# Binder design notes: CheD minibinder

Target: probable chemoreceptor glutamine deamidase CheD, from Bacteria.

Target sequence: MKDKTDKPVPVNYFLEPGYIFIASEPTIISGVIGSGVSVCLFDRKKMFGGMNLYQFPYVRERQKATARYGNASTPTLIRMMLNNGSDIRHLEAQILGGAYNRKISHDNIGQENIMAARKFLHRNRIAVTSEDVGGEKGRKVIFNTSNNEVAVMKVDRIRACDWYPYENHRG

Starting design, 80 residues: MEDEEEILEKFLKENEGEVELSLDDLIKLSSKLAKRLDTGYVLMFKVDEEGRNVLKVEFKDSKITFIEEDGKFKFKKEPK

Structure prediction before any mutation:
């Protein structure tokens, strides 16, 4: 059997805000992204990947860092890949999200979320091979961890909490 | 991480308990558990509504949830 259909059928996983996901087997990771950002991290040698979805760029105090913050989420995703056997030199990334809905949000936190991802990936010398960021529309995305393929559909309507997850979140 | 083999045996035997390990150590241990169980695994990391770090590890037939409280992780092992 010699064609693409001989590969294992990927499992499906829906990624929620504040989660970081990796799997040793092929996975189709899907998500809905408003002002948050997802980093899709892929090991081009071992052919697996992981994905986060954070909502805030930085946690600023001694409170526990959480995966809702980019300065905790992206470094943790990298550590999870390394602990699963990756060499950092084989990692490459795609950045998704960071939209700004002026009708719901007073601040463009999406721009800050994008810059947080760029900063940590650059600091780790991980190449960003693609970006689909910014703008005014939300995104429904899928990421195939076995081949690093991302598909993005821009959408007009997503939940309000995907745009502005404030009020109910820590810091 | 002291007594890694003892910790692994505790996780394999017990349905719940506590450990004094960092989140990074738990991630590392989860990879070792997958190897001992000879299975693939899925890691998920989130913060719950109370602001606690939660690490979920899913294997072929079971899952282990670690929840951080007061500087320690409580764990519970469940069938899938």
């Amino acid at each position: 059997m010699k064609d693409k259909t001989d590969k294992p059928v990927p499992v499906n996983y829906f990624l929620e805000p504040g989660y970081i996901f990796i799997a040793s087997e092929p996975t189709i990771i899907s998500g809905v992204i408003g002002s948050g950002v997802s980093v899709c991290l892929f090991d081009r040698k071992k052919m697996f990947g992981g994905m986060n979805l954070y909502q805030f760029p930085y946690v600023r105090e001694r409170q526990k860092a959480t995966a809702r913050y980019g300065n905790a989420s992206t470094p943790t995703l990298i550590r999870m890949m390394l602990n699963n056997g990756s060499d950092i030199r084989h990692l490459e990334a795609q950045i998704l999200g960071g939209a700004y809905n002026r009708k719901i949000s007073h601040d463009n936190i999406g721009q800050e979320n994008i810059m947080a991802a760029r900063k940590f990936l650059h600091r780790n010398r991980i190449a960003v091979t693609s970006e689909d960021v910014g703008g005014e529309k939300g995104r429904k995305v899928i990421f195939n961890t076995s081949n690093n393929e991302v598909a993005v559909m821009k959408v007009d309507r997503i939940r309000a909490c995907d745009w502005y997850p404030y009020e109910n979140h820590r810091g | 991480m002291e007594d890694e083999e003892e910790i692994l045996e505790k996780f394999l035997k017990e349905n719940e308990g506590e450990v004094e390990l960092s989140l990074d150590d738990l991630i590392k241990l989860s990879s070792k558990l997958a190897k001992r169980l000879d299975t693939g695994y899925v890691l998920m990391f989130k913060v719950d509504e109370e602001g606690r770090n939660v690490l979920k590890v899913e294997f072929k037939d079971s899952k282990i949830t670690f929840i951080e409280e007061d500087g320690k992780f409580k764990f519970k092992k469940e069938p899938k």

Every structure and binding outcome on this page is a computational prediction; none comes from an assay.

## M44I and F45E

According to the prediction, the mutant carrying M44I and F45E binds the target far worse than the baseline, which here is the starting design. Both residues sit on the binder's strand 2. In the baseline, M44 packs against the target's Y13 and F21, while F45 packs on I20 and T76 and pairs with I20 through a backbone-backbone H-bond. The model finds no reliable placement for the mutant, so there are no new contacts to compare. A likely factor is E45, which puts a charge where an aromatic ring met a largely nonpolar surface, but the two substitutions are not separated. The starting design stays the baseline.

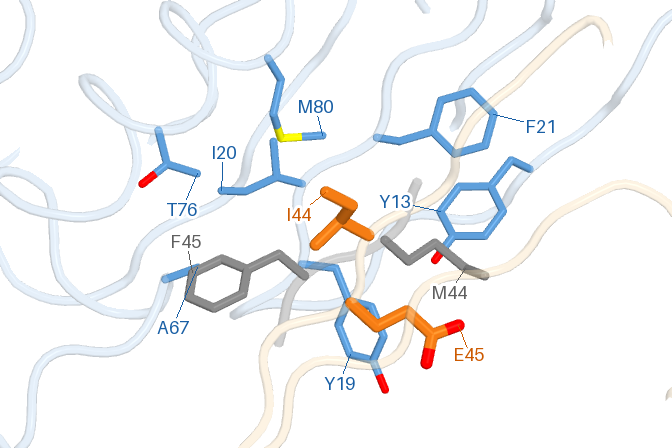
Close-up of M44I and F45E, with the old side chains in gray, the new ones in orange and target residues including Y13, I20, F21 and T76 in blue. These views use one predicted model apiece and draw its polar contacts as dashes; the discussion ignores those that don't recur across predictions.

## S31D and L43G

Regarding the target, the mutant with S31D and L43G is predicted to be a far worse binder than the baseline. S31, on binder helix 2, only grazes the target's N83. L43, on strand 2, shares a backbone-backbone H-bond with I22. Once again the mutant has no trustworthy pose. Glycine removes the whole side chain at 43 and loosens the backbone, which may disturb the strand, though S31D could contribute too. Neither substitution is kept.

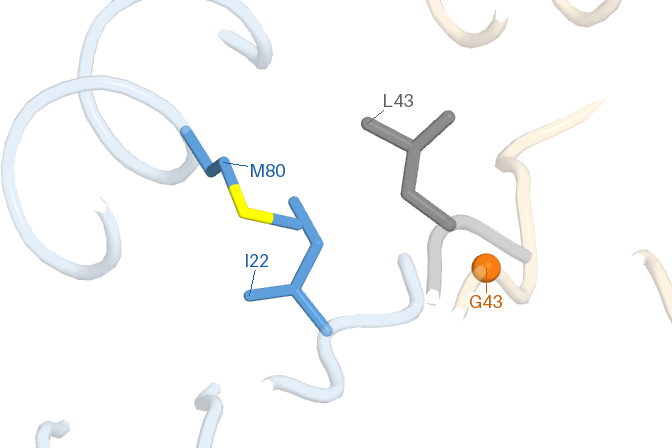
Close-up of L43G, with target residues I22 and M80.

## D24Q and L43F

D24Q with L43F: a far worse binder, as modelled. D24, on binder helix 2, forms a salt bridge with the target's R79 in the baseline, and L43 has its backbone link to I22. The prediction does not place the mutant with any confidence. Glutamine is polar but uncharged, so it cannot replace the salt bridge, and that may be part of the loss. The bulkier ring at 43 changes at the same time, so the blame cannot be assigned. The baseline is unchanged.

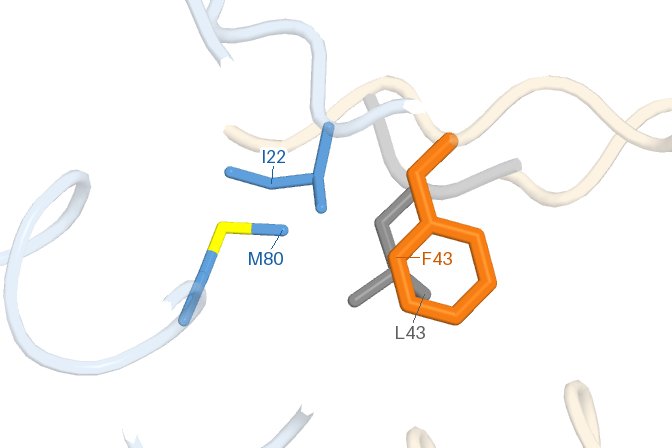
Close-up of L43F, with target residues I22 and M80.

## F45P and E50D

The thing to know about F45P combined with E50D is that the pair is predicted to weaken the interaction with the target severely. In the baseline, F45 packs on the target's I20 and T76 and has a backbone-backbone H-bond with I20. E50, in a binder loop, has no steady target contact. The model cannot settle the mutant on the target. Proline lacks the large aromatic side chain of F45, a plausible reason for the drop, although E50D comes with it. Both substitutions are dropped.

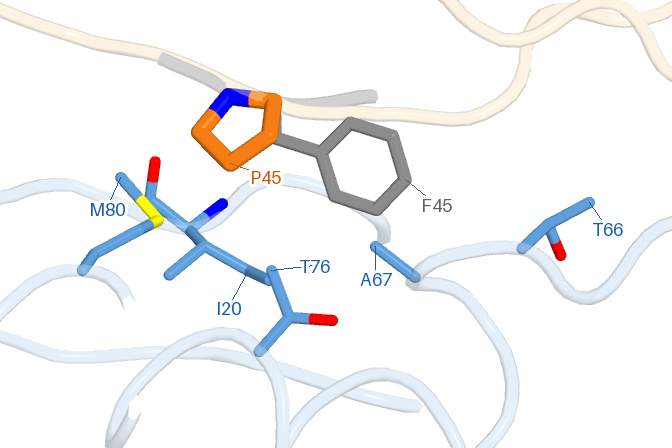
Close-up of F45P laid onto the earlier design's pose, with target residues I20, T66, A67, T76 and M80.

## I27L and L43M

According to the prediction, the mutant with I27L and L43M binds the target better than the baseline. On helix 2, I27 packs on the target's N83 alone; L27 reaches R79, M80 and N83. On strand 2, M43 keeps the backbone H-bond with I22 and adds packing on I22 and N84. Elsewhere, L23 now packs on R79, S31 H-bonds to the backbone of N83, and N53 H-bonds to the backbone of A65, while K46 loses its H-bond to Y19. The wider nonpolar contact probably helps, but the two substitutions are not tested apart. Both carry forward into the new baseline.

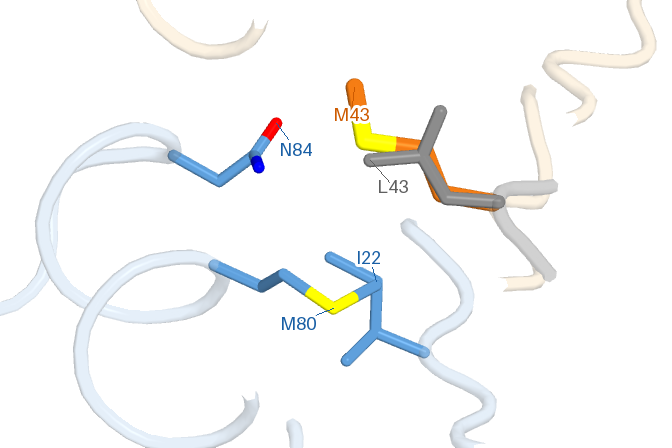
Close-up of L43M, with target residues I22, M80 and N84.

## F45Q

Regarding the target, the F45Q mutant is predicted to be a far worse binder than the baseline. In the current baseline, F45 packs on the target's I20, A67, T76 and M80, besides its backbone H-bond with I20. The mutant gets no dependable pose. Glutamine is polar and has no ring, so it probably cannot fill the same mostly nonpolar site. This time the substitution stands alone, so the predicted loss belongs to position 45. F45 stays.

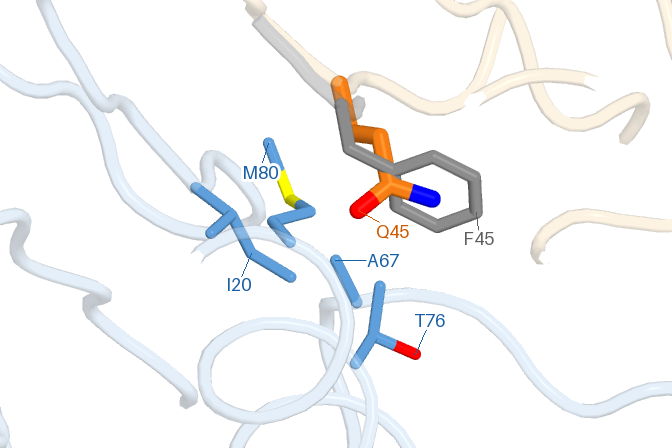
Close-up of F45Q laid onto the earlier design's pose, with target residues I20, A67, T76 and M80.

## L23Y

L23Y: a far worse binder, by prediction. L23 lies on binder helix 2 and packs on the target's R79. With tyrosine there, the model no longer commits to a binding pose. Tyrosine is larger than leucine and carries a polar hydroxyl, so it may not fit beside R79, but a single listed contact does not account for so large a drop. L23 remains in the baseline.

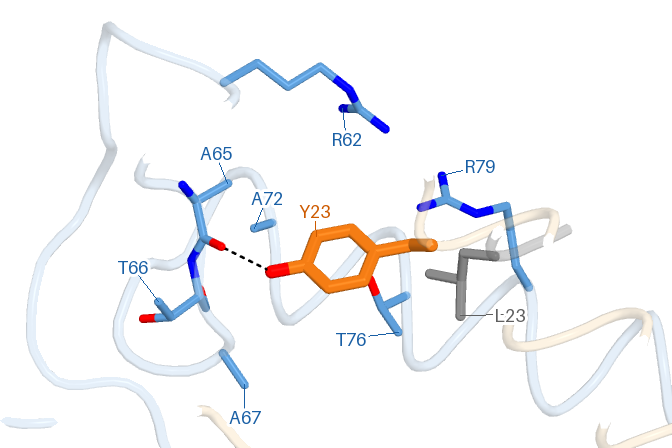
Close-up of L23Y, with target residues including R62, T66, A67, T76 and R79.

## N53D and L55V

The thing to know about N53D with L55V is that together they are predicted to weaken the interaction with the target greatly. Both residues are on binder strand 3. N53 H-bonds to the backbone of the target's A65 and packs on T66; L55 has only marginal contact with M80. No convincing pose emerges for the mutant. Aspartate swaps a neutral amide for a negative charge, which may upset the A65 contact, but L55V is not ruled out as a cause. The baseline keeps N53 and L55.

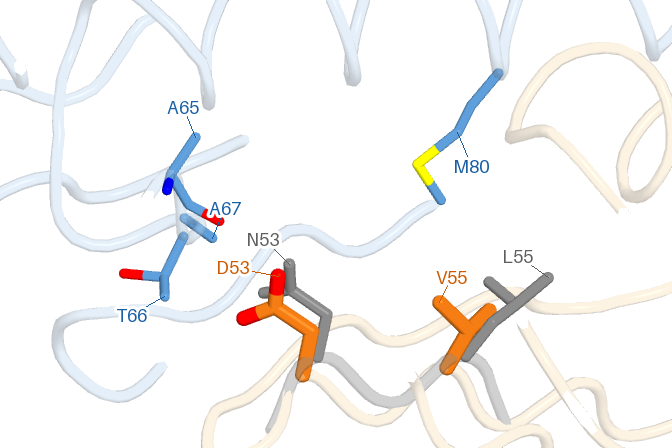
Close-up of N53D and L55V laid onto the earlier design's pose, with target residues A65, T66, A67 and M80.

## L27R

According to the prediction, the L27R mutant binds the target far worse than the baseline. L27, on binder helix 2, packs on the target's R79, M80 and N83. The arginine version has no confidently modelled interface. A likely reason is charge: R27 would bring a second positive group close to R79 in place of a nonpolar side chain. L27 is retained.

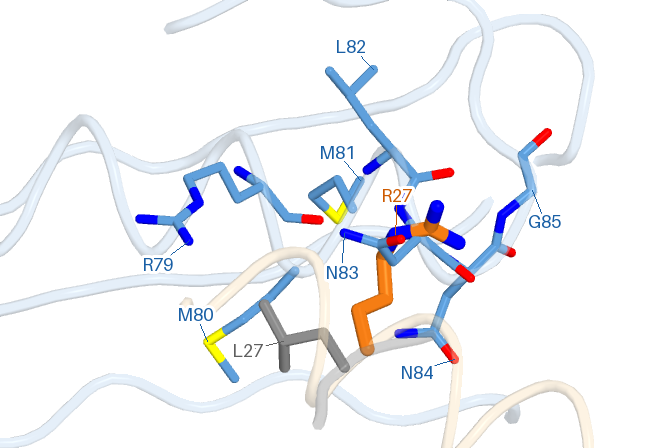
Close-up of L27R laid onto the earlier design's pose, with target residues including R79, M80, N83 and N84.

## D24Y

Regarding the target, the D24Y mutant is predicted to be a far worse binder than the baseline. D24 provides the salt bridge from binder helix 2 to the target's R79. Tyrosine is neutral and cannot form it, and the model offers no firm pose for the mutant. Unlike D24Q, this substitution is tested alone, and the result suggests that the negative charge matters here. D24 stays.

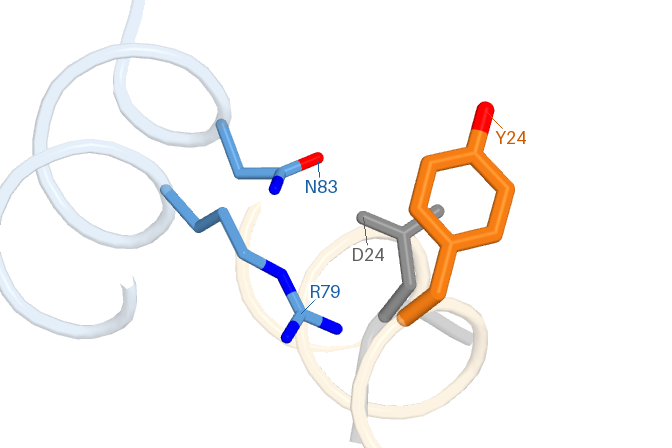
Close-up of D24Y laid onto the earlier design's pose, with target residues R79 and N83.

## N53Y

N53Y: a worse binder, according to the model. N53, on binder strand 3, H-bonds to the backbone of the target's A65 and packs on T66. This mutant does keep a modelled interface, but Y53 makes only slight contact with A65, and both L23 and L27 lose their packing on R79. Tyrosine has no amide to stand in for asparagine's, which probably costs the A65 H-bond. The baseline does not change.

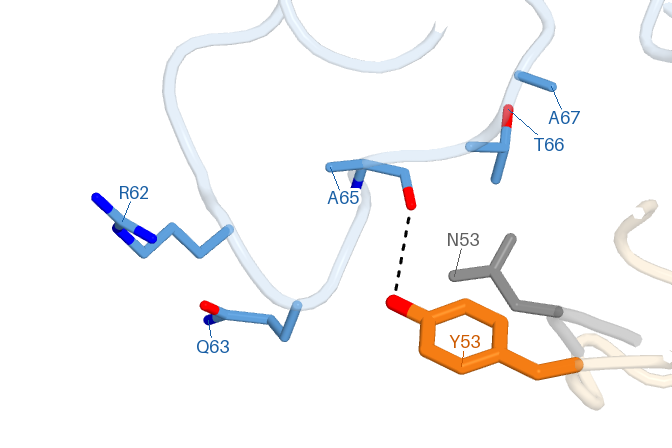
Close-up of N53Y, with target residues R62, Q63, A65, T66 and A67.

## V47P

The thing to know about V47P is that it is predicted to strengthen the interaction with the target by a large margin. V47, on binder strand 2, packs on the target's T66 and R68, and P47 packs on the same two residues. The contacts therefore don't explain the gain. Proline is more rigid than valine, so a better-ordered binder is one possibility, no more than that. P47 joins the baseline.

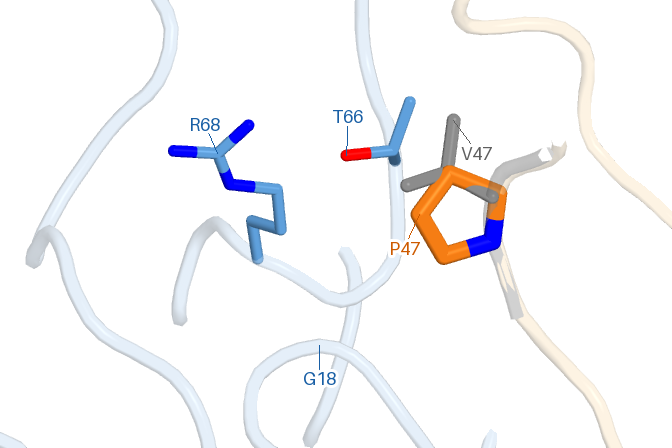
Close-up of V47P, with target residues G18, T66 and R68.

## D48M

According to the prediction, the D48M mutant binds the target better than the baseline. D48, near the end of binder strand 2, has no steady target contact, whereas M48 packs on T66. Other contacts shift: D24 gains packing on N83 and P47 on A67, V42 moves from F21 to Y13, L27 loses R79, and S31 loses its H-bond to the backbone of N83. Exchanging an idle charge for a nonpolar side chain that touches the target may account for the gain. M48 carries forward.

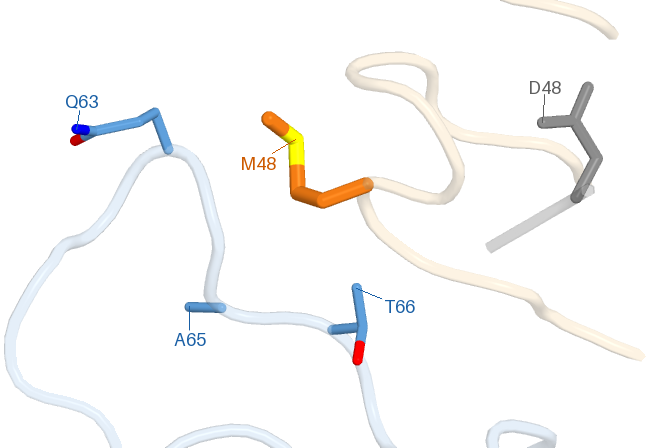
Close-up of D48M, the old binder laid onto the new pose, with target residues Q63, A65 and T66.

## S31A and K46F

Regarding the target, the mutant with S31A and K46F is predicted to be a better binder than the baseline. Residue 31, on helix 2, barely meets the target's N84 as either serine or alanine. On strand 2, both K46 and F46 pack on Y19. V42 returns from Y13 to F21, F45 regains I20, and P47 trades A67 for R68, while M48 loses T66. An aromatic ring may suit Y19 better than a lysine chain, though S31A is not tested separately. Both substitutions enter the baseline.

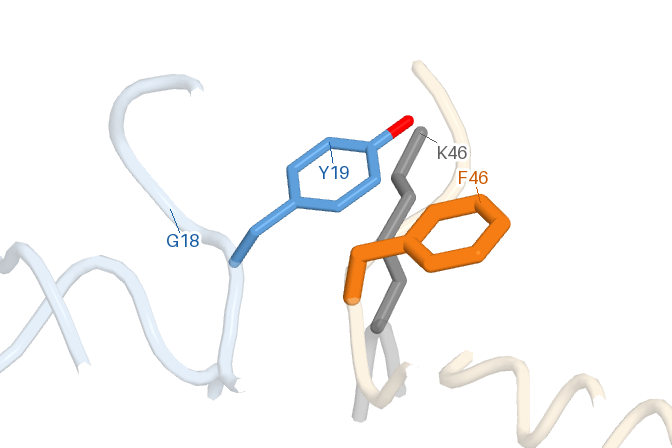
Close-up of K46F, with target residues G18 and Y19.

## Y41F

Y41F: a worse binder, as predicted. Y41 sits in a binder loop, where its backbone H-bonds with the target's S24 and its side chain H-bonds to N84. F41 keeps the S24 H-bonds and the packing on S24 and N84 but loses the H-bond to N84. D24 also loses an H-bond to N83 and K28 its packing there, while L27 gains R79. The missing hydroxyl is the simplest explanation. Y41 stays.

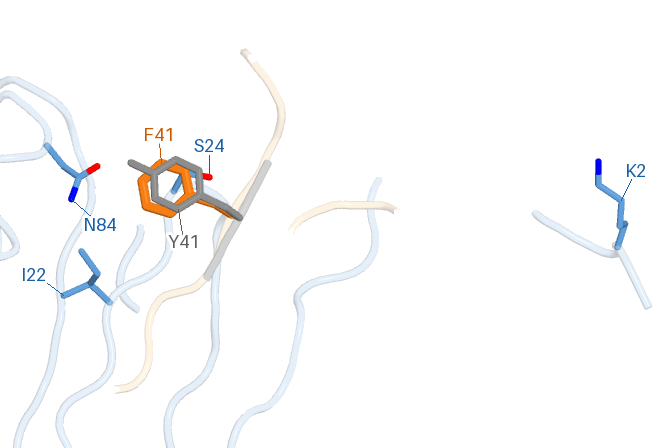
Close-up of Y41F, with target residues K2, I22, S24 and N84.

## Final design

The overall best is the S31A and K46F mutant, which also carries I27L, L43M, V47P and D48M. It is predicted to bind far better than the starting design, with a confident modelled interface.

Final sequence: MEDEEEILEKFLKENEGEVELSLDDLLKLSAKLAKRLDTGYVMMFFPMEEGRNVLKVEFKDSKITFIEEDGKFKFKKEPK

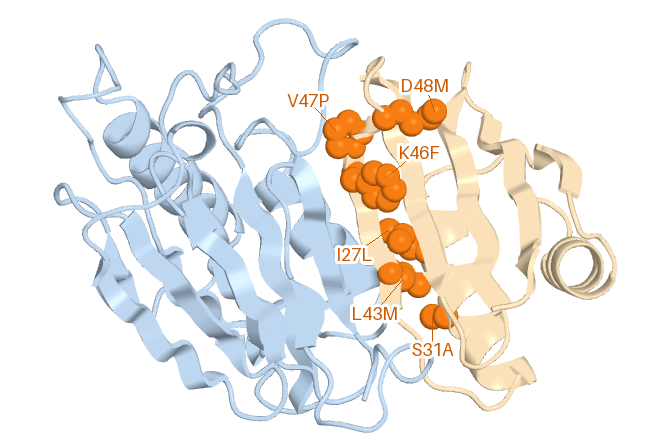
The whole final complex, with the target in pale blue, the binder in pale orange and the side chains that differ from the start as orange spheres.

## What this target wants from a binder

The predictions favor a binder strand running along the target's Y19 to S24, with a helix beside R79 to N84. On the strand, position 45 wants a large aromatic: F45 covers I20, T76 and M80, and none of the glutamate, proline or glutamine mutants holds up. Position 43 favors methionine; glycine and phenylalanine fare badly, but only alongside other substitutions. Phenylalanine at 46, facing Y19, looks favorable with the same caveat. Proline suits 47 but not 45, where the strand also H-bonds with I20. In the loop, Y41 should keep its hydroxyl for N84.

On the helix, 24 needs a negative charge for R79, and 27 needs a nonpolar side chain, not a positive one. On strand 3, asparagine at 53 serves the A65 backbone better than tyrosine, and probably better than aspartate. Avoid placing charge or extra polarity in the nonpolar contacts. An idle position at the edge, such as 48, is a reasonable place to try a nonpolar side chain.